# An antibody against the N-terminal helices of a chromosome region maintenance protein

An aspartate stood out at this site, a negative charge on the first turn of a helix, with the heavy-chain loops of an antibody gathered around it. It belonged to our target, a putative chromosome region maintenance protein from Ecdysozoa, of which we may be looking at just one domain.

The target: MADQATKLLDFSEKLDINLLDNIVTCMYSGSGEQQKLAQEILTHLKEHPEAWTRVDTILEYSNNLQTKYFALQILEQVIKTRWKVLPRNQCDDKRFFNKKYIVA

The starting binder, an antibody Fv: VH: QVQLVQSGSEVKKPGASVTVSCKASGYISPYALIHWVRQAPGQGLEWIGWIITGIDMINYGQKFEDRVSMTRETSISTAYMELRSLRSDDTAVYYCLTVRHRSDLESVYWGQGTLVTVSS VL: DIQMTQSPSTLSASVGDRVTITCRASQTVDDYLAWYQQKPGKAPNILIYKTSSRENGVPARFSGGGSGTEFTLTISGLQPDDFATYYCQQSYDVRTTFGQGTKVEIK

Here is the predicted structure of the unmutated complex.
Amino acid sequence: MADQATKLLDFSEKLDINLLDNIVTCMYSGSGEQQKLAQEILTHLKEHPEAWTRVDTILEYSNNLQTKYFALQILEQVIKTRWKVLPRNQCDDKRFFNKKYIVA
Amino acid sequence: QVQLVQSGSEVKKPGASVTVSCKASGYISPYALIHWVRQAPGQGLEWIGWIITGIDMINYGQKFEDRVSMTRETSISTAYMELRSLRSDDTAVYYCLTVRHRSDLESVYWGQGTLVTVSS
Amino acid sequence: DIQMTQSPSTLSASVGDRVTITCRASQTVDDYLAWYQQKPGKAPNILIYKTSSRENGVPARFSGGGSGTEFTLTISGLQPDDFATYYCQQSYDVRTTFGQGTKVEIK
């Protein structure tokens, strides 16, 4: 799992949605060292400078609600730090996110 | 292509420490795991732990948690494994290895091995 | 940790034989199972990854199978070059583990 999970951080490779779903599930429903690994990988993925490039793919192709929530967390982080550089094709997700999280 | 080159053999006394280095040539992802594995004479393979080269994450085998430390120096593509409080049954060949994934393919690269002899 | 138990520990066979090595995990490892071959004085070489995927350059007489907790390495038509020690390895858990090894000897 560890060798496979770090593939998610390699932005030169195609995003493996099934792997991402498995790692997200491990973070939310797992325990012990596997949960800790999943949390670390997903934190580094969310903080990766190119993370925003994955959001559309995740929201379109993942069938896992927790994974889609993770994608929205990436979008939230971009909004807080990089609002003006966010691609326009993310606008529907951003508006949905703002309604849900940024009521103020 | 990746090559892993390890430091030379070591002779140590019980109670001492040893550090083995593993230098990668060629491209290594900053997210690659470097595993350490040992093999005592005539025995099987025993996993010691792994470290990720570019992020601060480490995992040790339960047998080694109190005696092993793994570090890395990313600027020279080198990983290190220190084993402390050496005993005669720590005599083994120590290997580093890494796994490279490309699409659905997997490649495994092993270092040449480092013999550590612990004798009184 | 997930324990990997290989059987047999030693196997005597003749050239041309079909041999099967079994690896049992103490809990599921899905398909995160690899097989290695090691000859004296050398580092191990991977033969099979992900249960049944043959590494580049590995002869077709080597095949892997199984799932979950029970896995096999089969050598169909044993060759002189195949007398070696074989190890299974699980990489499902954060802490990867090896089987104790199976030595394949000439009969």
């Amino acid at each position: 799992m560890a060798d496979q999970a770090t593939k998610l951080l390699d932005f030169s490779e195609k995003l493996d949605i099934n792997l991402l779903d498995n790692i997200v599930t491990c973070m939310y429903s797992g325990s012990g060292e596997q949960q800790k690994l999943a949390q670390e990988i997903l934190t580094h993925l969310k903080e990766h400078p190119e993370a925003w490039t994955r959001v559309d793919t995740i929201l379109e192709y993942s069938n896992n609600l927790q994974t889609k929530y993770f994608a929205l967390q990436i979008l939230e982080q971009v909004i807080k730090t990089r609002w003006k550089v966010l691609p326009r094709n993310q606008c529907d997700d951003k508006r949905f996110f703002n309604k849900k999280y940024i009521v103020a | 292509q990746v090559q892993l080159v390890q430091s030379g053999s070591e002779v140590k006394k019980p109670g001492a420490s040893v550090t083995v280095s593993c230098k990668a040539s060629g491209y290594i992802s900053p997210y690659a795991l470097i595993h350490w594995v040992r093999q005592a004479p005539g025995q099987g393979l025993e996993w010691i732990g792994w470290i990720i080269t570019g992020i601060d994450m480490i995992n040790y085998g339960q047998k080694f948690e109190d005696r092993v430390s793994m570090t890395r120096e990313t600027s020279i593509s080198t990983a290190y494994m220190e084993l402390r409080s050496l005993r005669s049954d720590d005599t083994a060949v120590y290997y580093c290895l890494t796994v490279r994934h490309r699409s659905d393919l997997e490649s495994v690269y092993w270092g040449q091995g480092t013999l550590v002899t612990v004798s009184s | 940790d997930i324990q990997m138990t290989q059987s047999p520990s030693t196997l005597s066979a003749s050239v041309g034989d079909r041999v099967t090595i079994t690896c049992r995990a103490s809990q599921t490892v899905d398909d995160y199972l690899a097989w290695y071959q090691q000859k004296p004085g050398k580092a191990p070489n991977i033969l099979i990854y992900k249960t049944s995927s043959r590494e580049n350059g590995v002869p077709a007489r080597f095949s892997g199978g199984g799932s979950g907790t029970e896995f096999t390495l089969t050598i169909s038509g044993l060759q002189p070059d195949d007398f070696a020690t074989y190890y299974c390895q699980q990489s499902y858990d954060v802490r990867t583990t090896f089987g104790q090894g199976t030595k394949v000897e000439i009969k």

Every structure here was predicted and every outcome came from a model's rating of the interface, with nothing checked at the bench. I'll mark the binder's heavy and light chains H: and L: and leave target residues unprefixed, numbering straight along each chain. A script chose the mutations and applied them to the best design so far, which I'll call the baseline.

## Around the target's first helix

Trial 1 paired H:Y31T with L:R95Q, and the model found the result far less likely to bind. H:Tyr31 had rested against Leu9 while its backbone hydrogen-bonded to Thr6, and L:Arg95 had only grazed Glu33. The variant could not be placed reliably on the target. Threonine may have been too short to replace the ring, though either mutation could have done the harm.

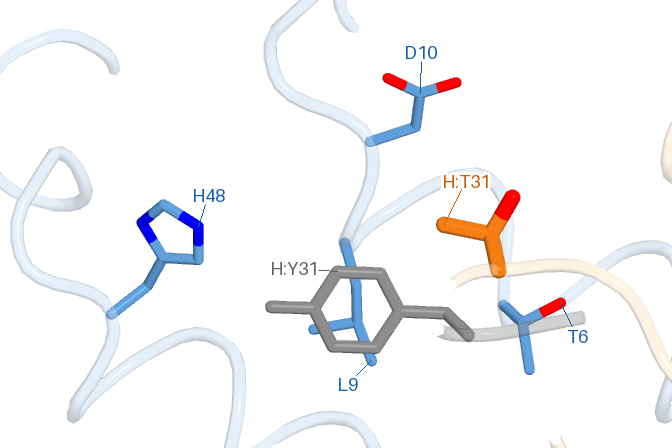
H:Y31T on the earlier pose near Thr6 and Leu9, with the old side chain gray, the new one orange and target residues blue. These views use one predicted model apiece and draw its polar contacts as dashes; the description keeps to bonds found in a majority of the models.

In trial 2, H:H35N and L:K50T left the score about level, and the baseline stayed. The hydrogen bond from H:His35 to our aspartate, Asp3, disappeared, while L:Thr50 brushed Gln4. New packing of H:Ile52 on Thr6 and L:Tyr32 on Met1 may have made up for the loss.

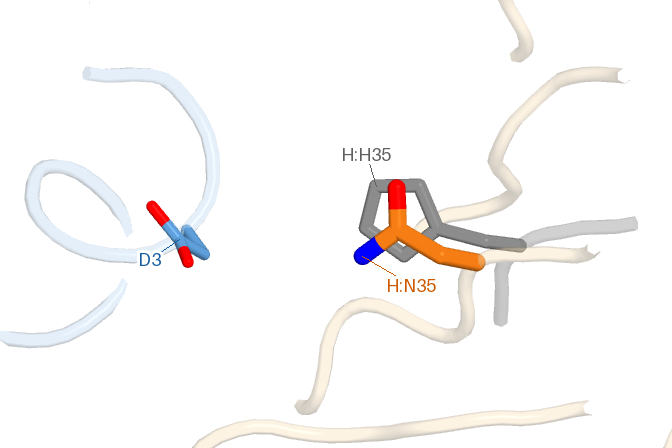
H:H35N beside the target's Asp3.

Trial 3 combined H:W50Y, L:Y32S and L:V94P, and was far inferior by the score. H:Trp50 had covered Ala2, L:Tyr32 had leaned on Gln4, and L:Val94 had met Glu33, Gln34 and Leu37. No trustworthy complex emerged. Shrinking two aromatics while constraining a loop with proline plausibly disturbed too much packing at once.

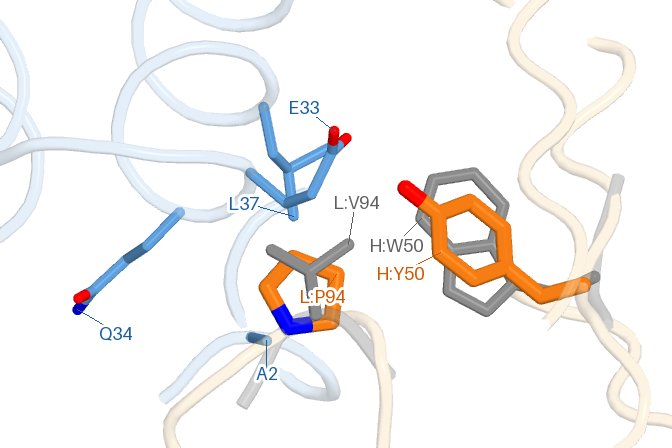
L:V94P and H:W50Y with Ala2, Glu33, Gln34 and Leu37.

With H:Y31V and L:D93S, trial 4 was much less likely to bind, by the model. Its position on the target was uncertain. L:Asp93 had made only glancing contact with Met1 and Gln34, so I suspected the loss of the H:Tyr31 ring from Leu9 again, although that change was never tested alone.

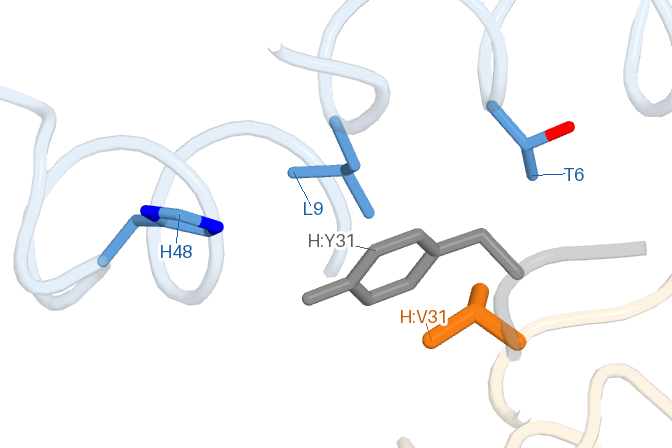
H:Y31V on the earlier pose, near Thr6, Leu9 and His48.

## The His44 edge and the heavy-chain loops

Trial 5 brought H:I55Y and L:S91V, and came out greatly inferior by the score. H:Ile55 had lain against His44, and L:Ser91 had formed a backbone hydrogen bond with Met1. The model settled on no clear arrangement. Either the bulky ring or the branched valine might have crowded its surroundings.

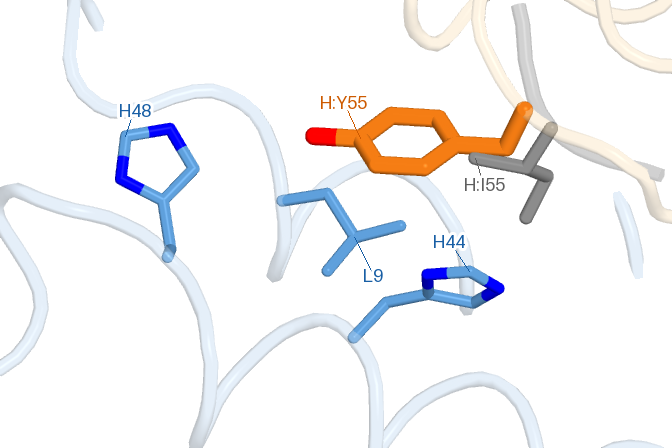
H:I55Y with Leu9, His44 and His48.

Trial 6 brought H:I55N and H:R102T, which made binding more likely, by the model, and both entered the baseline. H:Asn55 gave up steady contact with the target, and H:Thr102 skimmed Glu13 as the arginine had. Around them things shifted: H:Tyr31 reached His44, H:His35 settled against Asp3, and H:Ile52 met Thr6, though the H:Tyr31 bond to Thr6 was among the contacts lost. The benefit may therefore have been indirect.

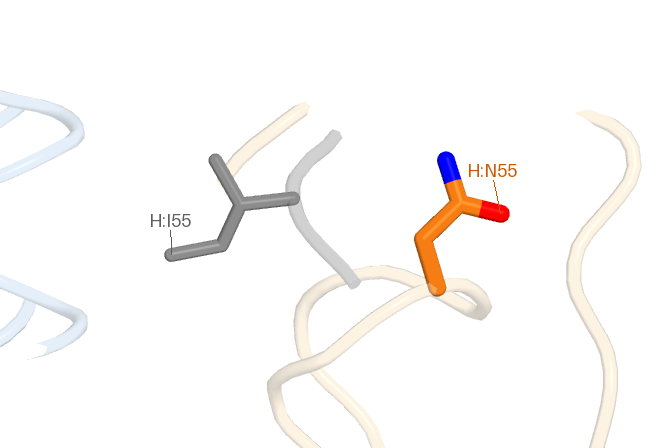
H:I55N, with the old binder laid onto the new pose and no target residue near enough to draw.

H:M57G, H:H101L and H:S103D made trial 7 far inferior by the score. H:Met57 had spanned Glu40, Ile41 and His44, H:His101 had bonded to the Asp3 backbone and packed against Lys7, and H:Ser103 had hydrogen-bonded to Glu13. With no dependable structure, I can only note that glycine removed a whole side chain and that aspartate risked repelling Glu13.

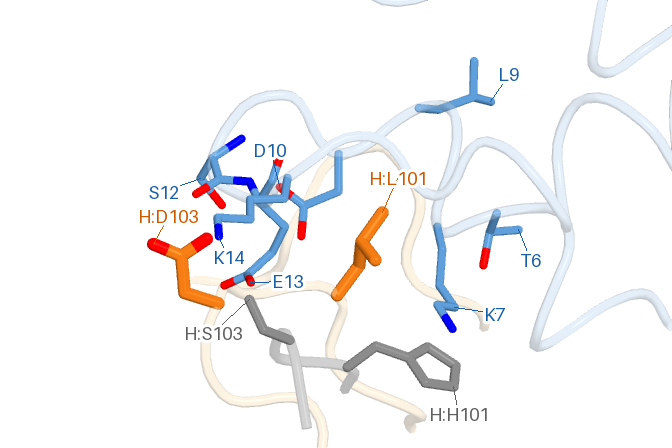
H:H101L and H:S103D on the earlier pose, near Lys7, Asp10 and Glu13.

For trial 8, H:L33V with H:M57S, the model judged binding far less likely. H:Leu33 had sat against Ala2, and H:Met57 along the helix bearing Glu40. Both mutations trimmed nonpolar surface, which may be why no convincing complex formed.

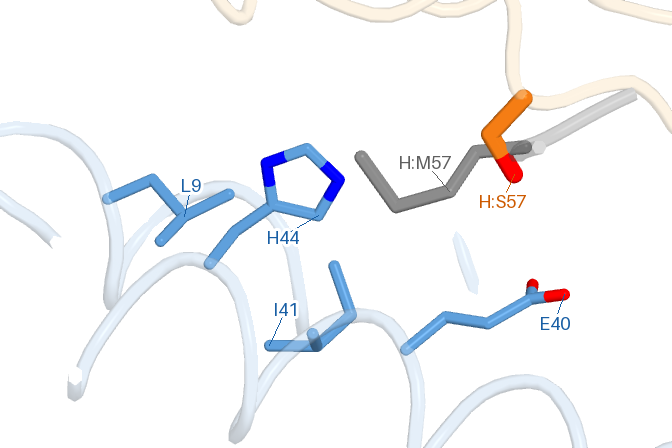
H:M57S on the earlier pose, facing Glu40, Ile41 and His44.

Trial 9 put H:L33V together with H:H101Y and L:R95K, and was superior by the score, so all three were carried forward. H:Val33 touched Thr6 as well as Ala2. H:Tyr101 lost the histidine's hydrogen bond but kept a ring against Asp3 and Lys7, and L:Lys95 preserved a salt bridge that the arginine had by then made with Glu33. Elsewhere, L:Ser91 gained a hydrogen bond to Gln4, and H:Met57 moved toward Lys36 and Leu37. No single mutation could claim the gain, but valine was evidently acceptable in this company.

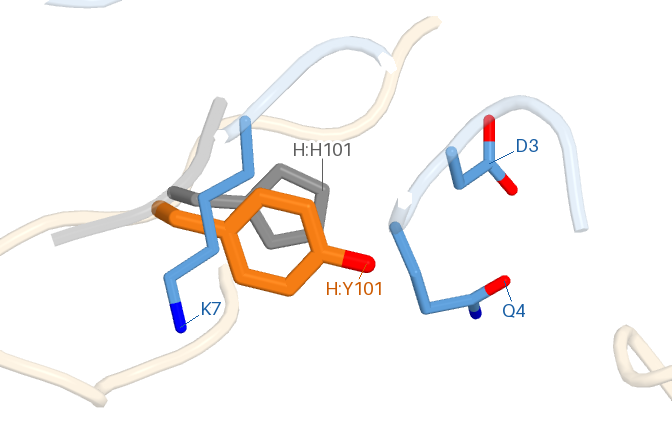
H:H101Y beside Asp3, Gln4 and Lys7.

## From Met1 across to Glu13 and Glu40

In trial 10, H:T102R and L:Y92F gave a design more likely to bind, by the model, and it became the baseline. The restored H:Arg102 still only grazed Glu13, and L:Phe92 kept the tyrosine's backbone bond to Met1. H:His35 lost its packing against Asp3. These contacts did not explain the improvement.

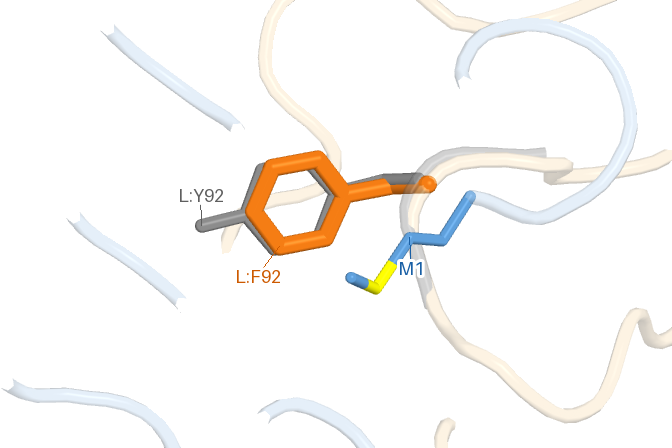
L:Y92F next to the target's Met1.

Trial 11, H:M57S with H:S103G, was inferior by the score. H:Ser57 hydrogen-bonded to Glu40, where methionine had stretched across Lys36, Leu37 and Glu40, and H:Tyr31 came away from His44. H:Gly103 kept the backbone bond to Glu13. My reading was that a small polar group poorly replaced a flexible nonpolar chain, which can lie along the carbon stems of even charged residues.

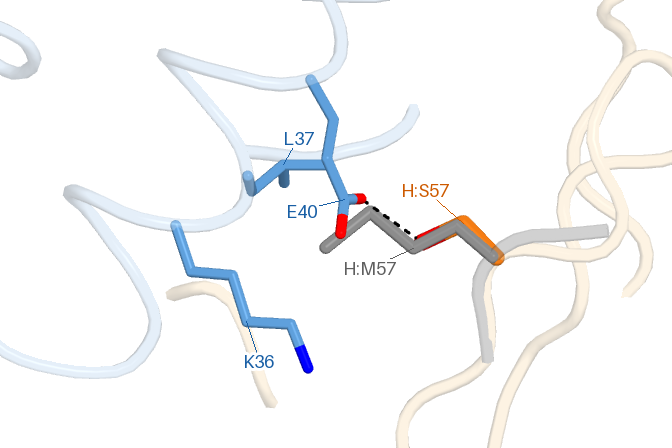
H:M57S with Lys36, Leu37 and Glu40.

H:Y101W and H:S103G left trial 12 about as likely to bind as the baseline, by the model, and neither was kept. H:Trp101 lay against Lys7 and hydrogen-bonded to the Asp3 backbone, while the backbone of H:Gly103 bonded to Lys7 and Glu13. A larger ring apparently fitted, and the tolerance of glycine here cast more suspicion on the missing methionine in trial 11.

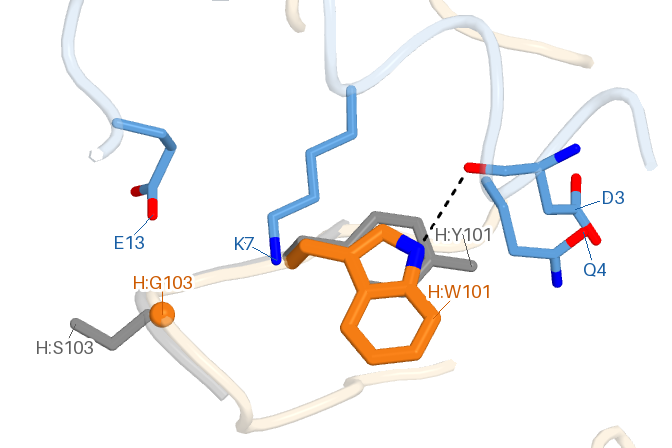
H:Y101W and H:S103G with Asp3, Gln4, Lys7 and Glu13.

## Glu33 and the light-chain loop

Trial 13 made H:N59H, H:R102S and L:D93E, and by the score it was far inferior. H:Asn59 had hydrogen-bonded to Glu33, H:Arg102 had hardly reached Glu13, and L:Asp93 had held Met1 backbone to backbone. The model offered no reliable placement. Histidine might have spoiled the geometry at Glu33, but the three effects could not be separated.

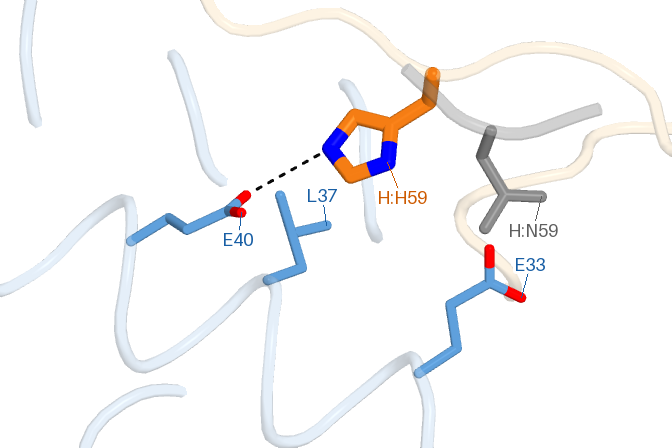
H:N59H near Glu33, Leu37 and Glu40.

After L:F92L and L:D93F in trial 14, the score was essentially unchanged, and the baseline stood. Both positions kept their backbone hydrogen bonds with Met1. That probably explained the tolerance, since a main-chain bond can survive quite different side chains.

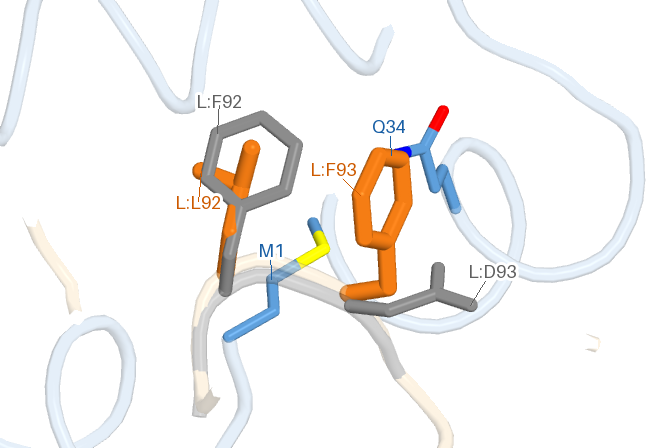
L:D93F and L:F92L with Met1 and Gln34.

Trial 15 joined H:I52L to L:F92V, and the model rated it less likely to bind. H:Ile52 had packed against Thr6, whereas leucine only brushed Thr6 and Ile41. L:Val92 lost the backbone bond to Met1, and H:Val33 slipped off Thr6. Both mutations altered branching close to the backbone, and either could have loosened the fit.

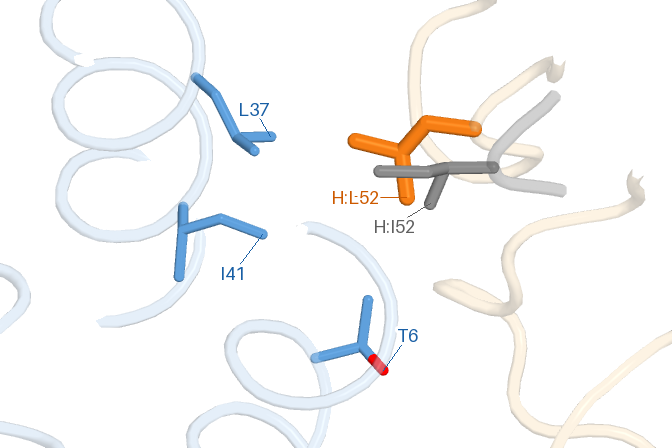
H:I52L among Thr6, Leu37 and Ile41.

## The whole interface

The best design was the one from trial 10, far superior to the start by the score and with a confidently predicted interface. It carried H:L33V, H:I55N, H:H101Y, L:Y92F and L:R95K.

Its sequence: VH: QVQLVQSGSEVKKPGASVTVSCKASGYISPYAVIHWVRQAPGQGLEWIGWIITGNDMINYGQKFEDRVSMTRETSISTAYMELRSLRSDDTAVYYCLTVRYRSDLESVYWGQGTLVTVSS VL: DIQMTQSPSTLSASVGDRVTITCRASQTVDDYLAWYQQKPGKAPNILIYKTSSRENGVPARFSGGGSGTEFTLTISGLQPDDFATYYCQQSFDVKTTFGQGTKVEIK

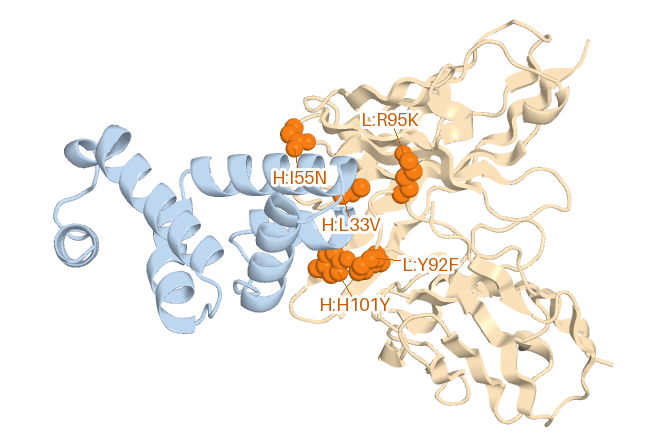
The final complex, with the target pale blue, the binder pale orange and side chains that differ from the start as orange spheres.

So what did this target want? Along its first helix, the predictions favored aromatic and nonpolar cover: H:Tyr31 on Leu9, H:Trp50 and H:Val33 on Ala2, H:Ile52 on Thr6, and a ring at H:101 against Lys7. Asp3 received a hydrogen bond from H:His35, though that bond appeared dispensable. On the other helix, they favored the long nonpolar H:Met57, with H:Asn59 and a positive charge at L:95 meeting Glu33, and the small polar H:Asn55 ending up against His44.

Met1 and Glu13 were held mainly through the binder's backbone, at L:91 to L:93 and at H:103, which left some freedom in side chains. The predictions went against designs that shrank H:Tyr31 or H:Met57, put valine at L:91 or L:92, or set an acid beside Glu13. Those mutations all came with others, so each warning remained an inference.